The target is large ribosomal subunit protein uL24 from Chlorobaculum tepidum.

Target sequence: MKTGIKKVKLHVRKNDEVTVIAGNDKGKSGKVLKVFPQKGRVIVEGVNIRKRHMRPTQGMPQGAIIEREFPIHVSNVKKS

Starting binder sequence: HFRLRLDHKMAVAMANNEEVYDKAVEKVLGDGPISKDEETVLSFLIFFQIKVEMFIKKNGRKPSVKEIKKIFDDLVAGDPDFYEESKEIVDRMN

Co-folded model of the target and the binder:
């Protein structure tokens, strides 16, 4: 039976407050914004922020700097 | 069985269905730390979703199919090399 969905029991859920316990963001705290249970990853507010510059386009004539939190492994966080 | 493509059809599907977007992200993620290739494709997917969210916040409604395609095209035009690199990586994943 092919599974289209793998569910991993995670110690954190969306909206939990967590603290990062490893990596460059160690010691930061934030709310869980999104959980990817099939891969054991989470997005945490204020954590693992990446930037990209977008050049001007017809829909965005002044361009933009876009930044957003990227996924981190759930083992790197604990509930606060 | 999910195949990721960076085209208009996938953009419409992701913008209209959070589950499709989640599956696209999960397709890109490997088992270890985020690689440079994974970061590149994830950046494209995440920034596309941000633009959809910004549209909804600004307009108080979901974008139409035509508007979703415009959002996608504007993202591509904003950094064509980024799009081409992301597309090449995705093609290798399939």

Every structure and binding outcome here comes from computation rather than measurement.

What happens to affinity when the binder has valine in place of Ile50? Predicted affinity rises. Both side chains, on helix 3, rest against target Ile66 and Arg68. The shorter one may let the helix settle closer, since binder Phe47 now reaches target Arg50, Lys51 and Glu67. This variant becomes the parent sequence, on which further substitutions are made.

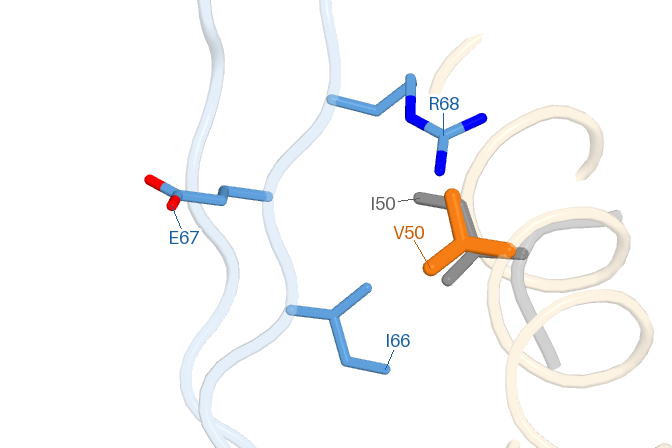
Valine (orange) in place of Ile50 (gray), with target Ile66, Glu67 and Arg68 (blue). The close-ups each come from a single predicted structure, whose polar contacts are dashed; the discussion ignores those that don't recur across predictions.

Would you expect glutamine in place of Gly32 to help the binder engage the target? No, it should greatly hinder engagement. The backbone of this loop glycine hydrogen-bonds to target Arg41, whereas the variant cannot be placed reliably on the target. The loop may need a shape that glycine adopts most easily.

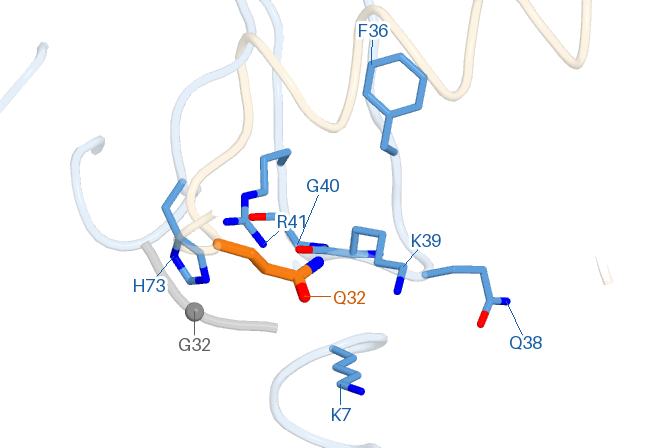
Glutamine in place of Gly32, overlaid on the parent pose near target Lys39 and Arg41.

In what direction, if any, would glutamate in place of Gly32 and isoleucine in place of Asp74 move binding? Sharply downward, by prediction. The pose changes, the loop loses that bond to target Arg41, and position 74 on helix 4 leaves target Gly59. Losing glycine is a plausible cause, given the glutamine result, though either substitution could contribute.

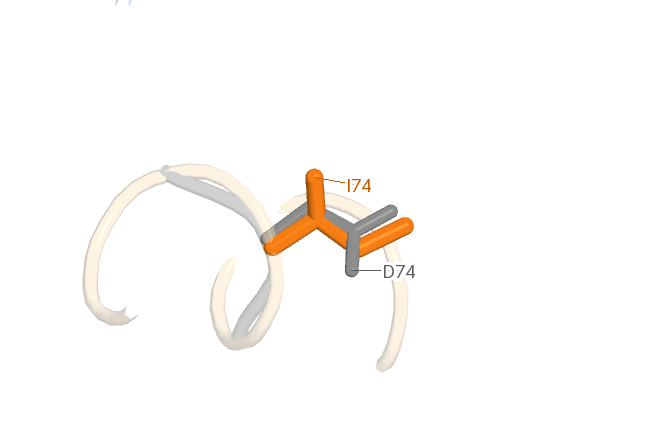
Isoleucine in place of Asp74, with the parent binder overlaid on the new pose.

Would a colleague be justified in expecting poorer binding with tyrosine in place of Phe47 and leucine in place of Lys70? No, predicted binding is comparable. On helix 3, tyrosine keeps target Arg52, Ile66 and Phe70 but loses Arg50, Lys51 and Glu67. Binder Lys70, on helix 4, only grazes target Gly59, so leucine has little contact to lose. Neither substitution is kept.

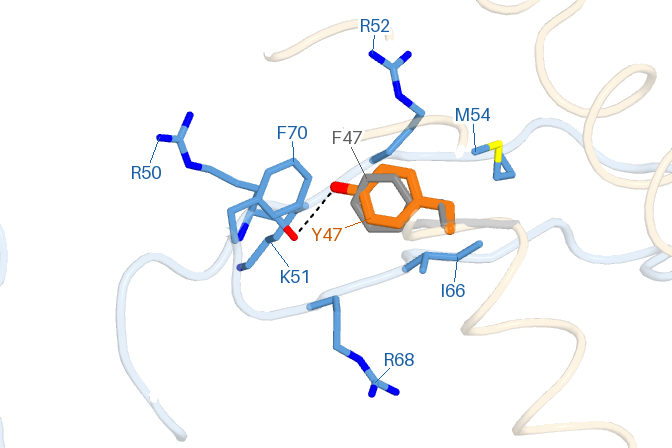
Tyrosine in place of Phe47, with target Arg52, Ile66 and Phe70.

Does the variant with tyrosine in place of Gly78 bind more tightly than the parent sequence? No, modelled binding is weaker. This helix 4 glycine shares a main-chain hydrogen bond with target Arg55. Tyrosine instead meets target Met54 and Met60 and bonds to the backbone of Ala64, which apparently does not compensate.

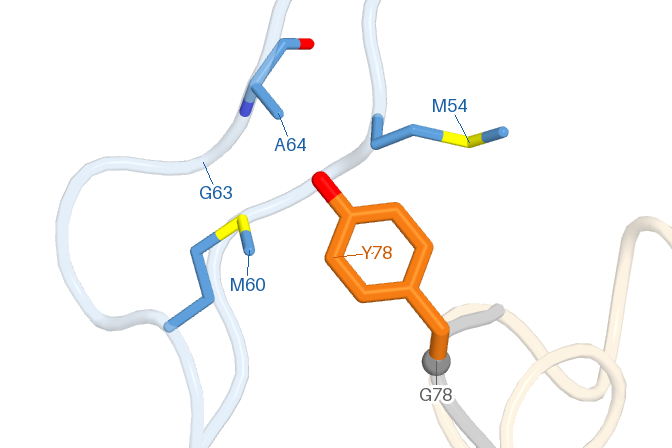
Tyrosine in place of Gly78 near target Met54, Met60 and Ala64, with the parent binder overlaid on the new pose.

Does arginine in place of Leu29 sacrifice binding strength? Yes, the predicted loss is large. This loop leucine lies against target Lys39 and Arg41, and its backbone bonds to Lys39. The variant has no dependable pose, so the reason is uncertain, but a positive charge would probably be unwelcome beside two basic residues.

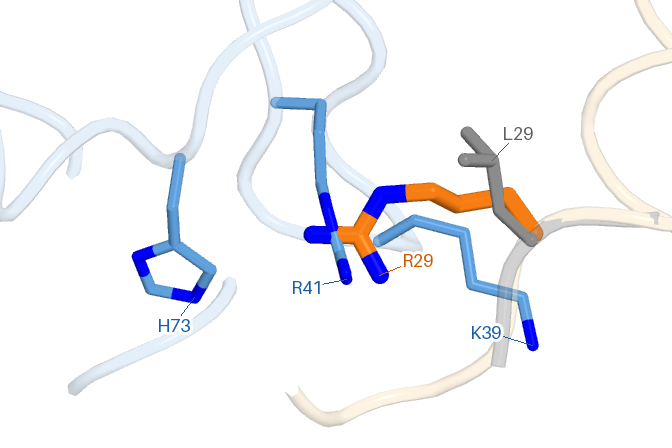
Arginine in place of Leu29, overlaid on the parent pose near target Lys39 and Arg41.

What happens to affinity with arginine in place of Ser43? Computed affinity holds steady. This helix 3 position keeps its contact with target Phe70 and adds a hydrogen bond to the backbone of target Lys51. Losses elsewhere, including a salt bridge from binder Asp31 to target Lys39, may offset that gain. The parent sequence stands.

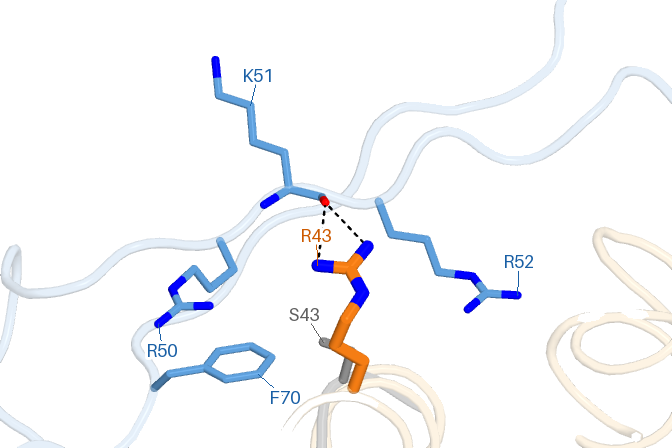
Arginine in place of Ser43, with target Lys51 and Phe70.

Would you expect tryptophan in place of Gly78 to help engagement? No, it is predicted to hinder it. The ring touches target Met54, but the main-chain bond to target Arg55 disappears and binder Phe47 loses contacts. As with tyrosine, a bulky ring seems to prevent the two backbones from approaching closely.

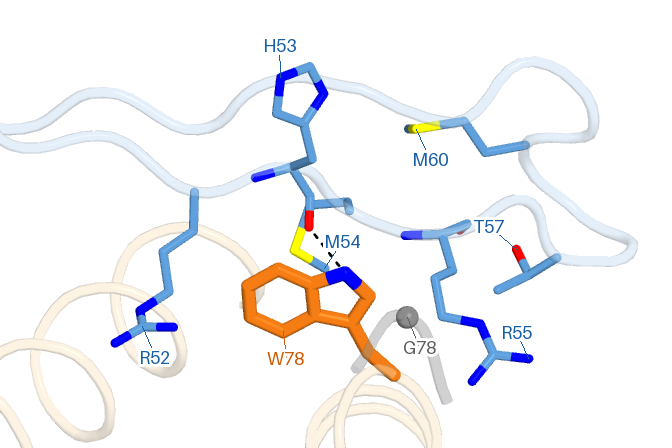
Tryptophan in place of Gly78, with target Met54 and Arg55.

In what direction, if any, would leucine in place of Lys51 move binding? Strongly upward, in the prediction. This helix 3 position shifts from target Ile66 to target Met54. Both are nonpolar, so leucine probably suits the patch by covering it without the cost of drawing a charge out of water. This variant becomes the parent sequence.

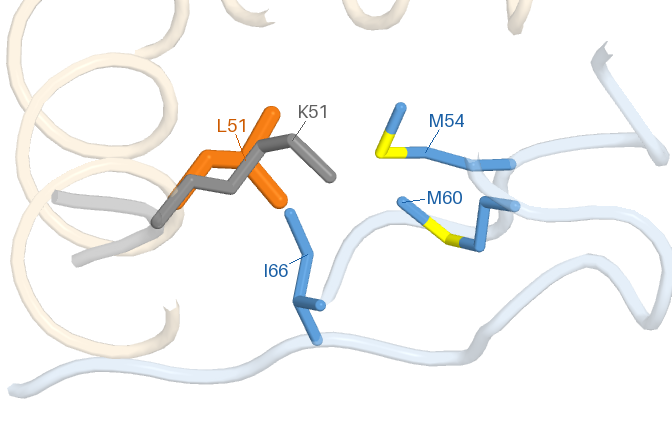
Leucine in place of Lys51, with target Met54, Met60 and Ile66.

Is it true that the binder holds the target more poorly with threonine in place of Phe47? No, computed binding is comparable. The ring spans target Lys51, Arg52, Ile66, Glu67 and Phe70, while threonine reaches only Ile66. A new hydrogen bond from binder Ser43 to target Arg52 may help compensate, but a well-connected residue is evidently not always essential. The parent sequence keeps phenylalanine.

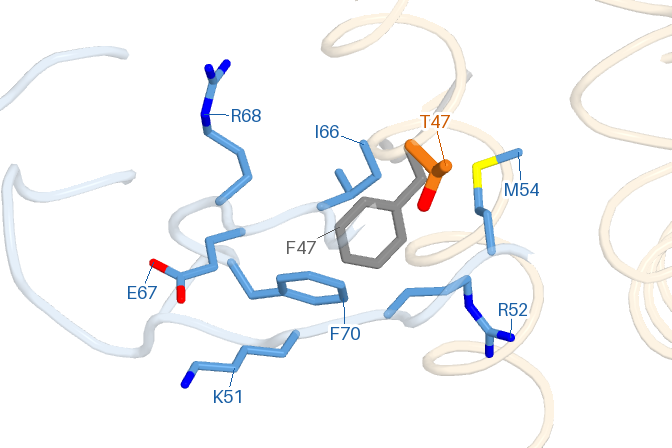
Threonine in place of Phe47, with target Arg52, Ile66 and Phe70.

Does the variant with methionine in place of Ile34 and leucine in place of Phe82 bind more tightly? Yes, it is predicted to. In the loop, isoleucine only brushes target Arg41, while methionine also brushes Arg50 and Pro71. On helix 5, leucine preserves the contact with target Arg52. These modest changes do not reveal which substitution matters, and both enter the parent sequence.

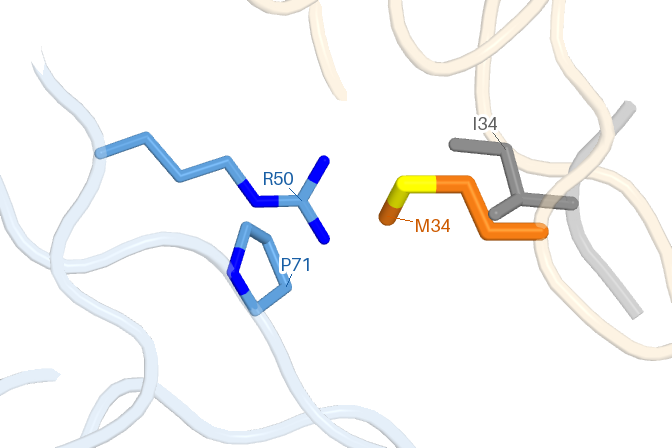
Methionine in place of Ile34, with target Arg50 and Pro71.

Does valine in place of Leu42 sacrifice binding strength? No, predicted strength is preserved. Either side chain on helix 3 sits against target Phe70, suggesting that a smaller nonpolar group is enough for this ring. With no clear gain, leucine stays.

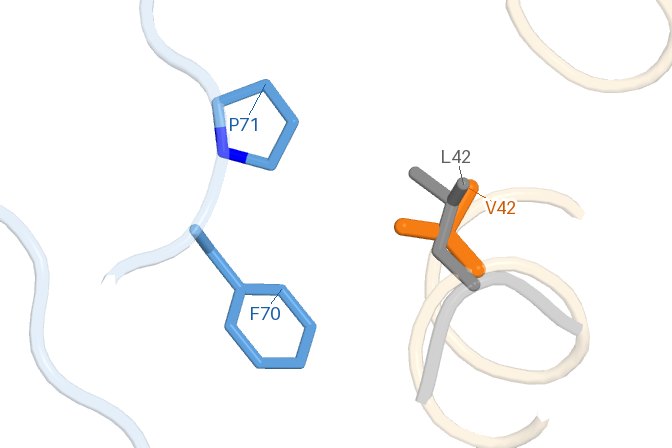
Valine in place of Leu42, with target Phe70 and Pro71.

What happens to affinity with arginine in place of Glu53? Predicted affinity falls. The glutamate, on helix 3, forms a salt bridge with target Arg68. The substitution puts two positive charges close together, probably turning attraction into repulsion.

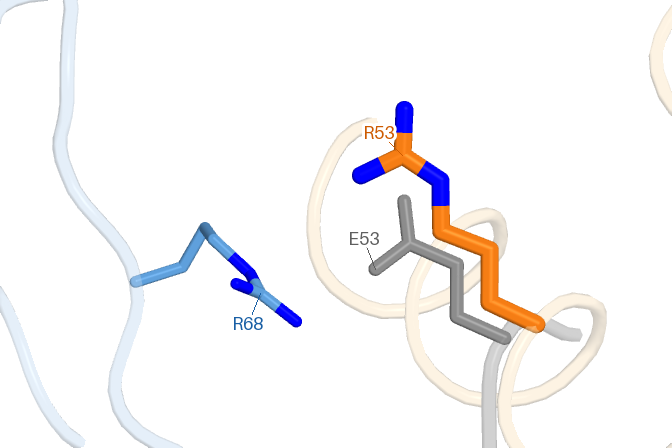
Arginine in place of Glu53, with target Arg68.

Would you expect phenylalanine in place of Leu42 and glutamine in place of Ala77 to help engagement? No, the pair is expected to hinder it. Phenylalanine touches target Pro71 as well as Phe70, but binder Ser43 loses its contact with that ring. On helix 4, glutamine gives up alanine's faint contacts with target Arg55 and Thr57. Crowding is possible, though neither substitution can be blamed alone.

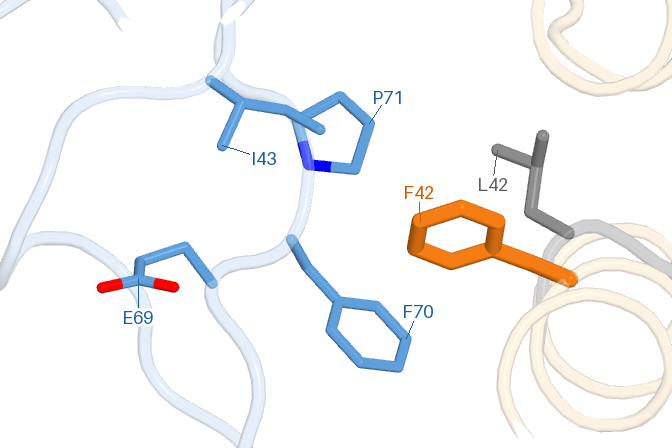
Phenylalanine in place of Leu42, with target Phe70 and Pro71.

In what direction, if any, would glutamate in place of Pro33 and asparagine in place of Asp79 move binding? Downward, as modelled. Both positions lie in loops, and position 33 only skims target Arg41 before and after. Neutral asparagine trades the salt bridge with target Arg52 for a hydrogen bond to the backbone of target Arg55. The lost charge pair is the likelier cause, although it is not tested alone.

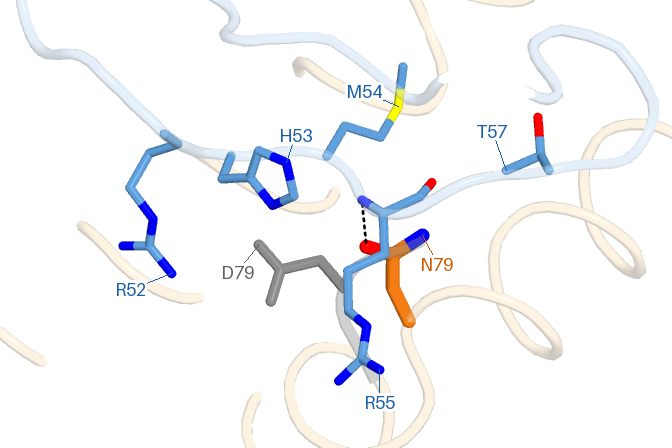
Asparagine in place of Asp79, with target Arg52 and Arg55.

Would a colleague be justified in expecting poorer binding with leucine in place of Ser43? Yes, predicted binding is weaker. Both residues touch target Phe70, and the contacts offer no explanation. Size alone seems unlikely, since arginine is tolerated here in an earlier parent sequence; the position may prefer a polar side chain.

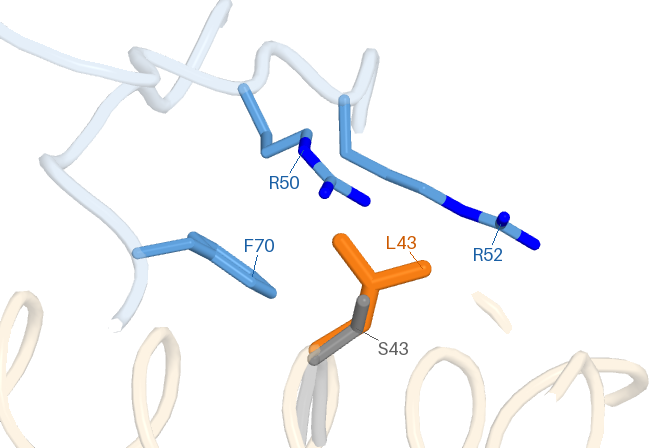
Leucine in place of Ser43, with target Arg50, Arg52 and Phe70.

Does the variant with aspartate in place of Pro33 bind more tightly than the parent sequence? No, computed binding is essentially unchanged, and proline stays. Its glancing contact with target Arg41 disappears at no evident cost. Tolerance of an acid here also supports the suspicion that replacing Asp79 is what weakens the earlier pair.

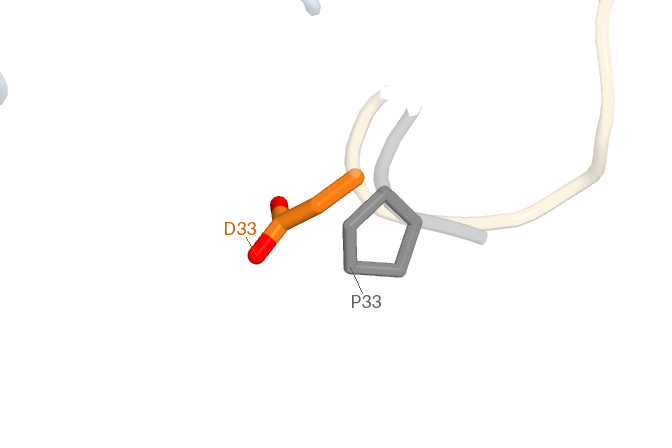
Aspartate in place of Pro33 in the binder.

The best design overall has valine in place of Ile50, leucine in place of Lys51, methionine in place of Ile34 and leucine in place of Phe82. It is predicted to bind far better than the start, with a confidently modelled interface.

Final binder sequence: HFRLRLDHKMAVAMANNEEVYDKAVEKVLGDGPMSKDEETVLSFLIFFQVLVEMFIKKNGRKPSVKEIKKIFDDLVAGDPDLYEESKEIVDRMN

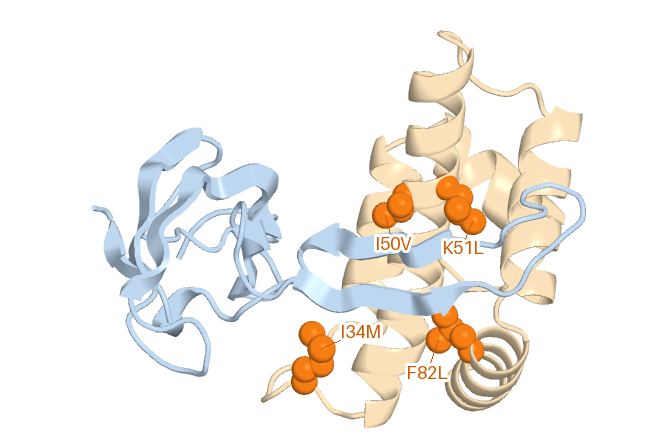
The final complex, with the target pale blue, the binder pale orange and the side chains that differ from the start as orange spheres.

The predictions favor a binder that covers this target's nonpolar patches with moderately sized aliphatic side chains: valine at 50 against target Ile66 and the stem of Arg68, leucine at 51 against target Met54 and Met60, and leucine or valine at 42 against target Phe70. Binder Met34 and Leu82 are supported only as a pair. Position 47 tolerates a much smaller residue, and position 43 accepts serine or arginine.

Around these contacts, acidic binder residues meet the target's positive charges: Glu53 pairs with target Arg68 and Asp79 with target Arg52. The models also pair binder Glu18 and Asp22 with target Lys34, and binder Glu39 with target Arg50, though no variant tests these. Backbone hydrogen bonds complete the interface, favoring leucine at 29 and glycine at 32 and 78. The predictions argue against arginine at 29 or 53, leucine at 43, large aromatic rings at 78 and replacing the glycine at 32.